Interviewer: The target is a spore coat U domain-containing protein from Alphaproteobacteria.

Its sequence: MKTFKPLLGSMIAVSAIAAQPAFAQSADSTLAVSATVSNNCVISTTPLDFATVDVTSGNDVDGTGGFSVTCTSGANWTATADAATGSGATFAARQMTNGTEVMTYALYTDAARSTVWGDATATDIDGVGTGAAQATTIYGRIPSGQSALPSGTYNDTVTVTVTY

The starting minibinder: DFVFPKDMPKENKDYVRSNIDQVIELLKLVSRDSIRQFANRKIRKLRRKIAQVKDRKERRKRRRLLRRAERYIRRLLA

Modelled complex:
């Protein structure tokens, strides 16, 4: 019989109740989280060293150096060389000095040395940041014909500026 | 593939090739809007260089290069 109370006990498939977790009450809300990435660039340079130069050879002397920029991904950047110093100096005729002695040279943006590197829009270098380091070669030339220069070390310092 | 006009000086071909290759690499990494700004700067530089060419026949030939390069880059960035 009885199907009464014992059935209630069987209804206990109470084990089934144990398999049915109680519905818990809950509440939620949202937390807005944000961050802003602004453009940034870092630059480093590699020296341009013409090394030992024979000014009597009758030949141009070519050299290379460069810079590396790391810019935020998508940032358009430009790199310029500072204005040439010295009386009558130009971007096409920069001056390395040894005391009062002056050796003329130039910096170029291309391997053929056809485009002088300077600070104008027509003569700058440009790129797009990727978040990784991007190396750029700068090409230098000491033109022939400076055979009267005395021995010694000729130096110049060029400031490279990245704008973004 | 980009096709150069015939009898184009090596220097002009190298410049255009390098810029196209940079655009293609950048398409893998950054937004098209960022690349359009870069591409526009490169096209303006090439146009200025061409304007300085004294010989009219040579200048006209290089303007043909410019138009082809501009069209090709625009297609890449479409």
């Amino acid at each position: 019989m009885k199907t009464f109370k014992p059935l209630l006990g069987s209804m206990i498939a109470v084990s089934a109740i144990a398999a049915q977790p109680a519905f818990a009450q809950s509440a939620d809300s949202t937390l807005a989280v944000s961050a802003t990435v602004s453009n940034n660039c870092v630059i480093s340079t590699t020296p341009l060293d013409f090394a030992t130069v024979d000014v009597t050879s009758g030949n141009d002397v070519d050299g290379t150096g460069g810079f590396s920029v790391t810019c935020t991904s998508g940032a358009n950047w430009t790199a310029t060389a500072d204005a040439a110093t010295g009386s009558g100096a130009t971007f096409a005729a920069r001056q390395m000095t040894n005391g009062t002695e002056v050796m003329t040279y130039a910096l170029y943006t291309d391997a053929a040395r056809s485009t002088v590197w300077g600070d104008a829009t027509a003569t700058d270098i440009d790129g797009v940041g990727t978040g990784a380091a991007q190396a750029t070669t700068i090409y230098g030339r000491i033109p022939s014909g400076q055979s009267a220069l005395p021995s010694g070390t000729y130096n110049d310092t060029v400031t490279v500026t990245v704008t973004y | 593939d980009f096709v150069f006009p015939k009898d184009m000086p090596k220097e002009n071909k190298d410049y255009v090739r390098s810029n196209i290759d940079q655009v293609i690499e950048l398409l893998k990494l950054v937004s098209r809007d960022s690349i359009r700004q870069f591409a526009n700067r490169k096209i303006r530089k090439l146009r200025r260089k061409i304007a300085q060419v004294k010989d009219r026949k040579e200048r006209r030939k290089r303007r043909r290069l410019l138009r082809r390069a501009e069209r090709y880059i625009r297609r890449l960035l479409a």

Every structure and every effect on binding here is a computer prediction, not a measurement.

The first trial changes the binder with R41I and K49R. What happens?

Designer: Predicted binding is much weaker. In the binder's second helix, Arg41 forms salt bridges with the target's Asp124 and Asp126, whereas uncharged isoleucine only grazes target Asn76. Arg49 drops the hydrogen bond lysine made to target Thr115, and binder Lys45 loses its bond to the Asp124 backbone. Removing a positive charge from that acidic patch is the likeliest cost.

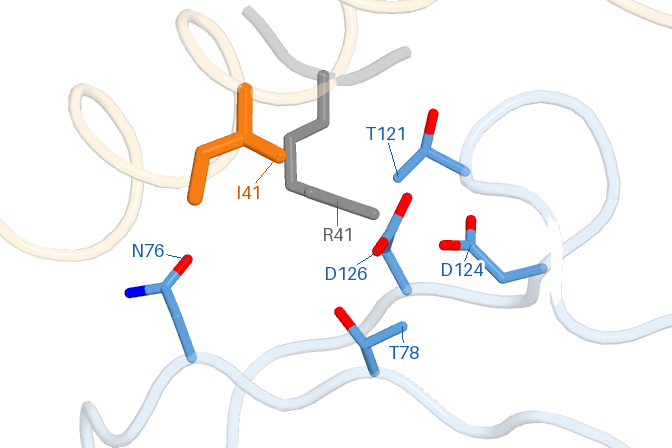
R41I near target Asn76, Asp124 and Asp126, with the old side chain gray, the new one orange and target residues blue. Here and below, any dashes link polar atoms that lie close in one sampled model; the discussion ignores those that don't recur across predictions.

Interviewer: What about V30N with R48K?

Designer: This is expected to be a much weaker binder, with no reliable placement on the target. In the incumbent, still the starting design, Val30 sits in a loop against target Gly74, and Arg48 brushes target Thr121 and Ala122. Polar asparagine may suit that loop poorly, but the two effects can't be separated.

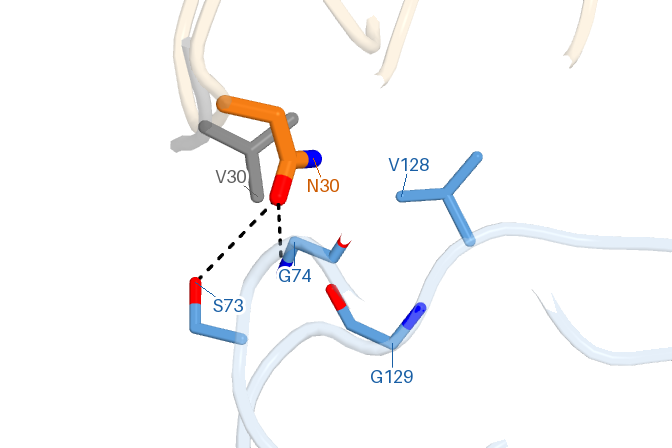
V30N beside target Ser73, Gly74 and Val128.

Interviewer: And swapping basic residues, with R41K and K45R?

Designer: Predicted binding is about the same, so the incumbent stays. Lys41 still pairs with target Asp124 but only rests against Asp126. Arg45 keeps lysine's salt bridges to those aspartates and adds a hydrogen bond to the target's Thr121 backbone. Binder Gln37 and Lys42 lose some contact. Preserving the positive charges seems to matter more than which residue supplies them.

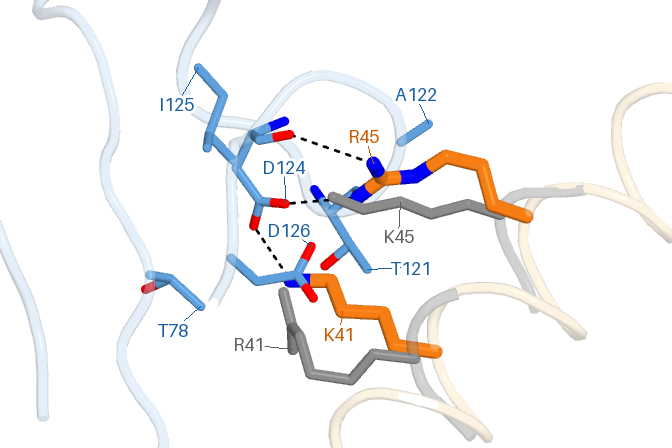
R41K and K45R with target Thr121, Asp124 and Asp126.

Interviewer: How do E11D and K45F fare?

Designer: They make predicted binding far weaker. Phenylalanine can't replace Lys45's salt bridges or backbone hydrogen bond, and merely skims target Thr115 and Ala122. In the first helix, Glu11 hydrogen-bonds to target Ser114 despite the like charge of target Asp110 nearby, and the shorter aspartate loses that hold.

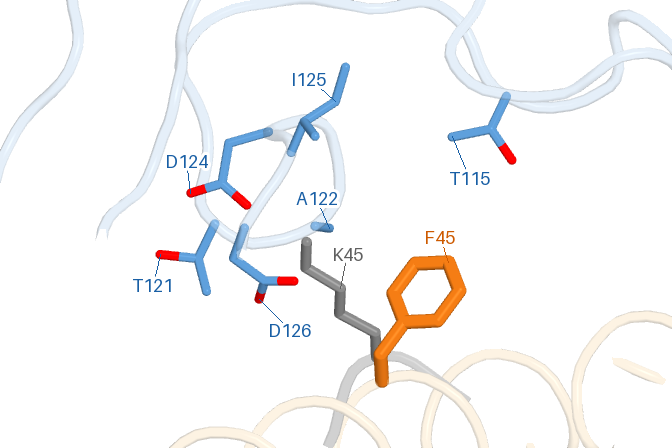
K45F near target Thr115, Ala122, Asp124 and Asp126.

Interviewer: Next, V30I, Q37R, F38D and R48I together?

Designer: A far weaker binder is expected, and its position is uncertain. The incumbent's Phe38 lies over target Asp126, Gly127 and Val128, while its backbone and the Gln37 side chain hydrogen-bond to target Asn76. Aspartate would replace that broad ring with a negative charge beside Asp126. That makes F38D a suspect, though any of the four could contribute.

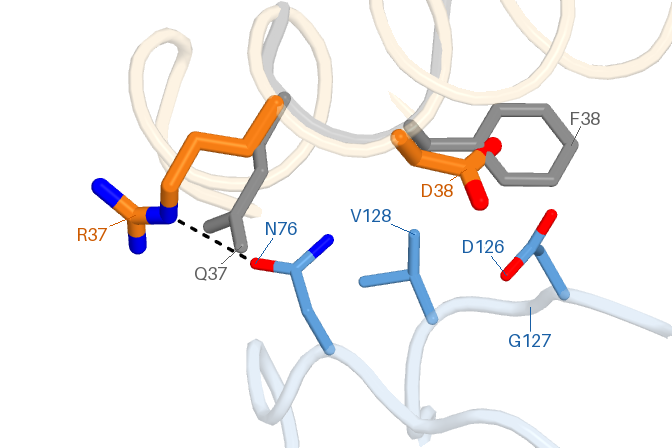
F38D and Q37R by target Asn76, Asp126, Gly127 and Val128.

Interviewer: What comes of V30A, K45D, R48W and K49A?

Designer: Predicted binding is much weaker, and no trustworthy complex emerges. Asp45 would face the target's Asp124 and Asp126 with their own charge, plausibly turning attraction into repulsion. The alanines also shorten side chains that reached target Gly74 and Thr115, while tryptophan brings bulk near Thr121.

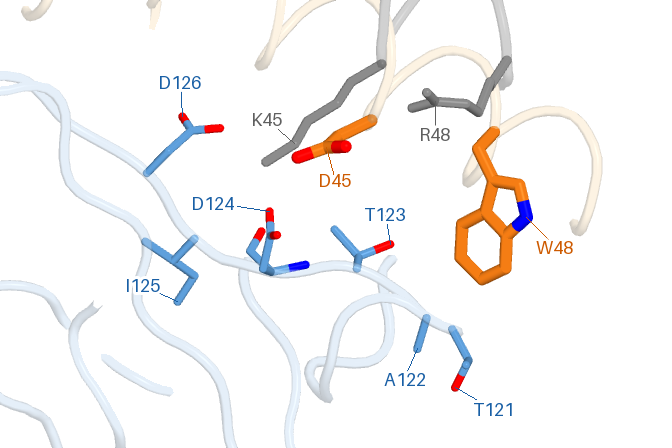
K45D and R48W near target Thr121, Ala122, Asp124 and Asp126.

Interviewer: How about I24E, N40E, K42Q and R44E?

Designer: Predicted binding is stronger, and this becomes the incumbent. Gln42 hydrogen-bonds to target Asp126 in place of lysine's salt bridge, and binder Lys45 now nestles against target Thr121 and Asp124. Positions 24, 40 and 44 have no lasting contact before or after. Their glutamates might help the helices of this very basic binder by offsetting its charge, but no single change can take the credit.

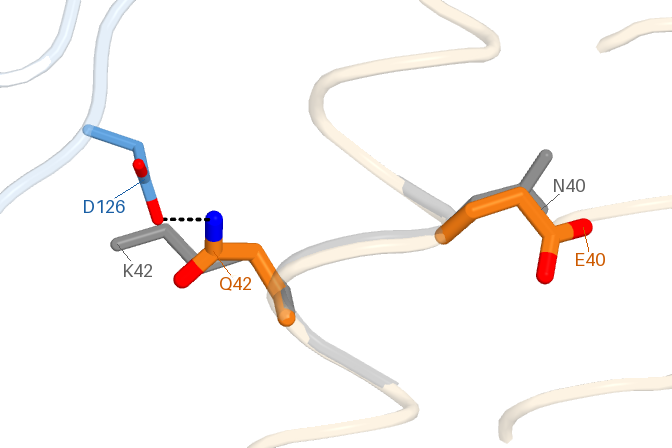
K42Q and N40E with target Asp126.

Interviewer: From there, what do E11A, L26R, F38Y and R41M do?

Designer: The result is expected to be a far weaker binder, without a dependable docking position. Methionine lacks Arg41's charge, alanine can't hydrogen-bond to target Ser114, and arginine puts a charge where Leu26 makes a nonpolar contact with target Val128. With so much altered, this says little about tyrosine at 38.

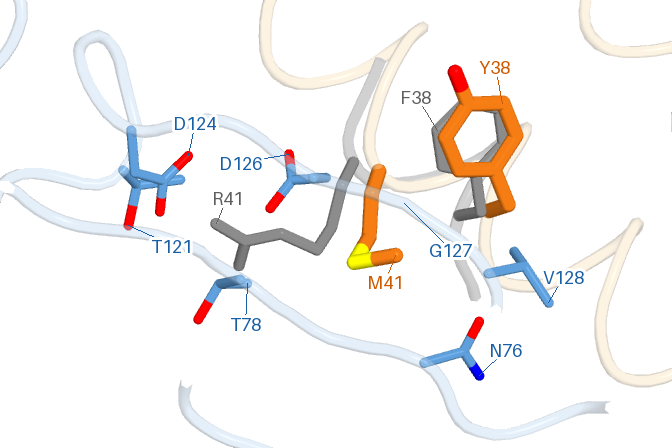
F38Y and R41M near target Asn76, Asp124, Asp126 and Val128.

Interviewer: And Q22R with A51D?

Designer: Predicted binding is essentially unchanged, and neither change is kept. Arg22 reaches from the first helix to hydrogen-bond with the target's Asp126 backbone, where glutamine had no regular contact. Position 51 stays clear of the target, and binder Lys45 loses its close fit against Asp124. An added hydrogen bond doesn't guarantee a net gain.

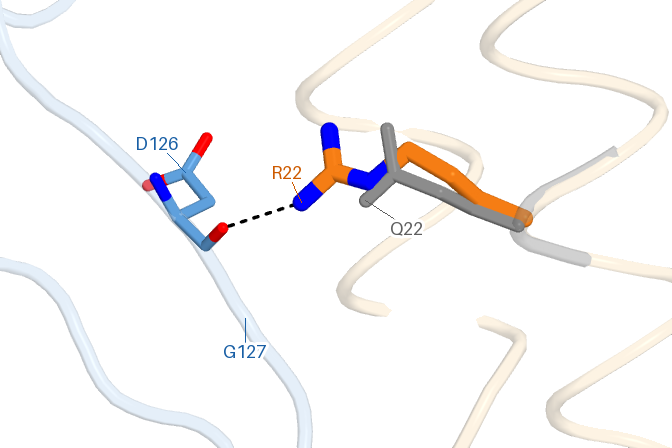
Q22R beside target Asp126 and Gly127.

Interviewer: What about two methionines, E11M and Q37M?

Designer: That is expected to be a weaker binder. Met37 leans on target Asn76 as glutamine does, but Met11 gives up the hydrogen bond to target Ser114. Binder Lys49 bonds to that serine instead, while Lys45 and Arg48 come away from target Thr121. Those losses apparently outweigh the gain.

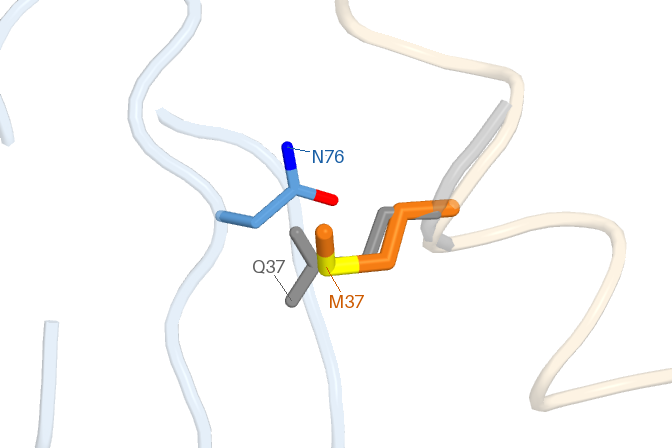
Q37M next to target Asn76.

Interviewer: And E11L with Q37W at the same positions?

Designer: Predicted binding is far weaker. Trp37 spreads across target Asn76, Thr78, Asp126 and Val128, but the binder shifts. Despite fresh contacts around its loop, Leu26 leaves target Val128, Leu29 leaves Thr130, and Ser34 no longer sits snugly against Gly74. Leu11 also loses the bond to target Ser114. The large ring may win its contacts by displacing the rest of the interface.

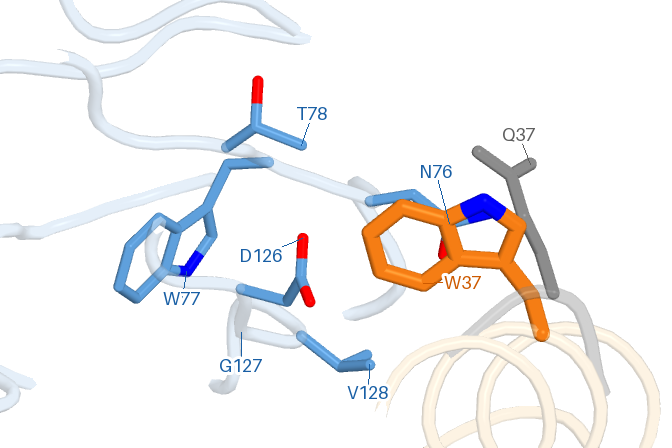
Q37W with target Asn76, Thr78, Asp126 and Val128.

Interviewer: What happens with F38E and R41Y?

Designer: Expect a much weaker binder, which the prediction can't place with confidence. Glutamate would trade Phe38's ring for a negative charge near target Asp126, while tyrosine removes the positive charge that paired with Asp124 and Asp126. Both look ill suited to an acidic surface.

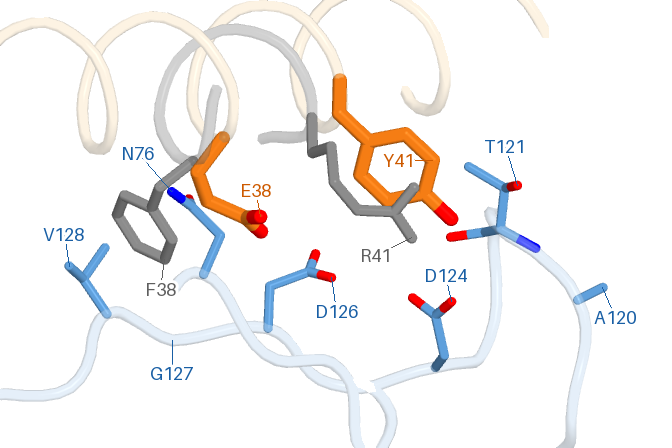
F38E and R41Y, overlaid on the earlier design's pose, near target Asp124, Asp126 and Val128.

Interviewer: And R41L with K45H?

Designer: Predicted binding is again far weaker, with no convincing arrangement of the complex. Leucine is uncharged, and histidine is short and mostly neutral, so the incumbent's salt bridges from these positions to target Asp124 and Asp126 probably go. Compare the tolerated swap of lysine and arginine.

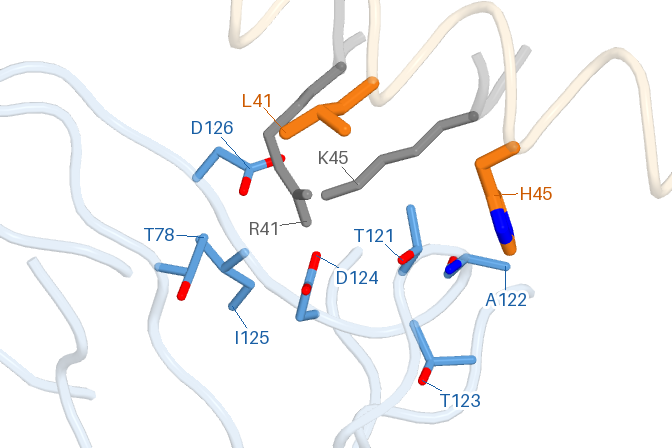
R41L and K45H, overlaid on the earlier design's pose, near target Thr121, Asp124 and Asp126.

Interviewer: How does Q22R do when paired with Q37N?

Designer: This is expected to be a stronger binder, and it takes over as incumbent. Arg22 again bonds to the target's Asp126 backbone, while the shorter Asn37 only brushes target Asn76. Binder Lys49 gains a hydrogen bond to target Ser114, and Ser34 loses one to the Gly74 backbone. Since Q22R with A51D was neutral, Asn37 or the pairing may matter, but the contacts don't settle why.

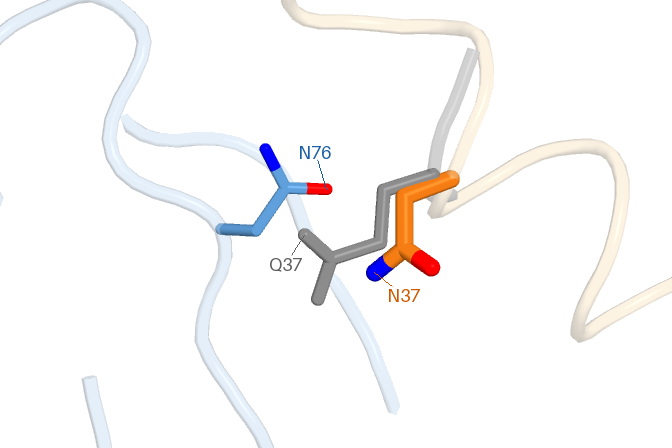
Q37N next to target Asn76.

Interviewer: What follows from L29K and R56P?

Designer: Predicted binding is weaker. Lys29 lies against target Thr130 as leucine did, and position 56, in the third helix, is away from the target. Binder Glu11 loses its hydrogen bond to target Ser114. Proline could disturb the helix, though the contacts leave the cause unclear.

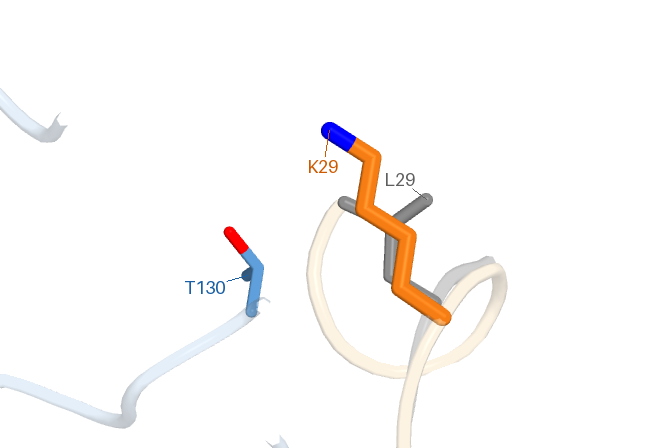
L29K beside target Thr130.

Interviewer: And P9L with R48T?

Designer: A weaker binder is expected here too. Thr48 touches target Ala122 instead of Thr121, where arginine rested, and binder Lys45 gains a hydrogen bond to the Thr121 backbone. Position 9 doesn't engage the target, but losing proline may loosen its loop. Nearby Glu11 moves away from target Asp110 and loses its bond to Ser114.

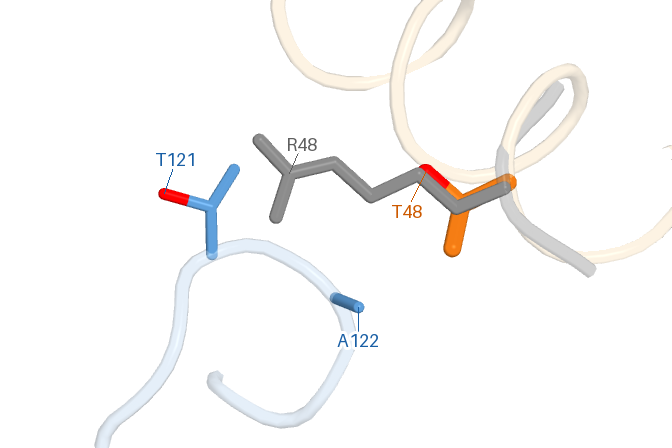
R48T with target Thr121 and Ala122.

Interviewer: Which design comes out best overall?

Designer: The incumbent carrying Q22R, I24E, Q37N, N40E, K42Q and R44E. Its predicted binding is far stronger than the starting design's, and its interface is modelled with confidence.

Its sequence: DFVFPKDMPKENKDYVRSNIDRVEELLKLVSRDSIRNFAERQIEKLRRKIAQVKDRKERRKRRRLLRRAERYIRRLLA

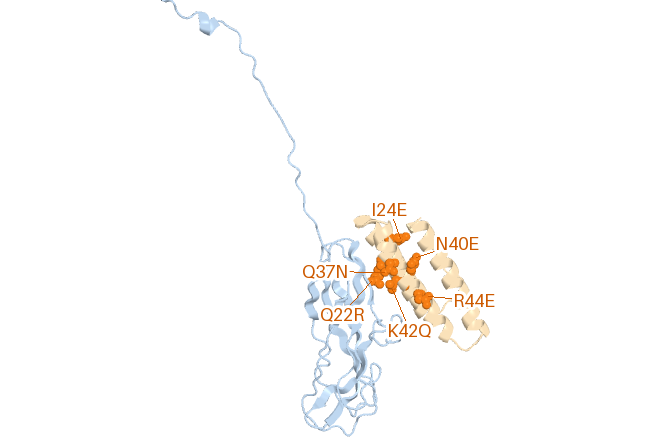
The whole final complex, with the target pale blue, the binder pale orange and side chains that differ from the start as orange spheres.

Interviewer: So what does this target want from a binder?

Designer: The predictions favor long, positively charged side chains at binder positions 41 and 45, facing target Asp124 and Asp126. Every trial putting a neutral or acidic residue at either has much weaker predicted binding, although always alongside other changes. Position 42 can do with a neutral hydrogen-bonding glutamine, and Arg22 can reach the Asp126 backbone.

Beside that patch, they favor keeping Phe38 over the target's Asp126 to Val128 stretch, Leu26 against Val128 and Leu29 against Thr130, with the backbones of Ser34 and Phe38 bonding to target Asn76. A modest polar side chain suits position 37. At the edge, the best design has Glu11 and Lys49 hydrogen-bonding to target Ser114, and Arg48 resting on Thr121.

Acidic residues are accommodated away from the interface, at 24, 40 and 44. The predictions argue against putting them at 38 or 45, against a bulky ring at 37 and, more tentatively, against replacing Val30 or disturbing Glu11's hold on the target.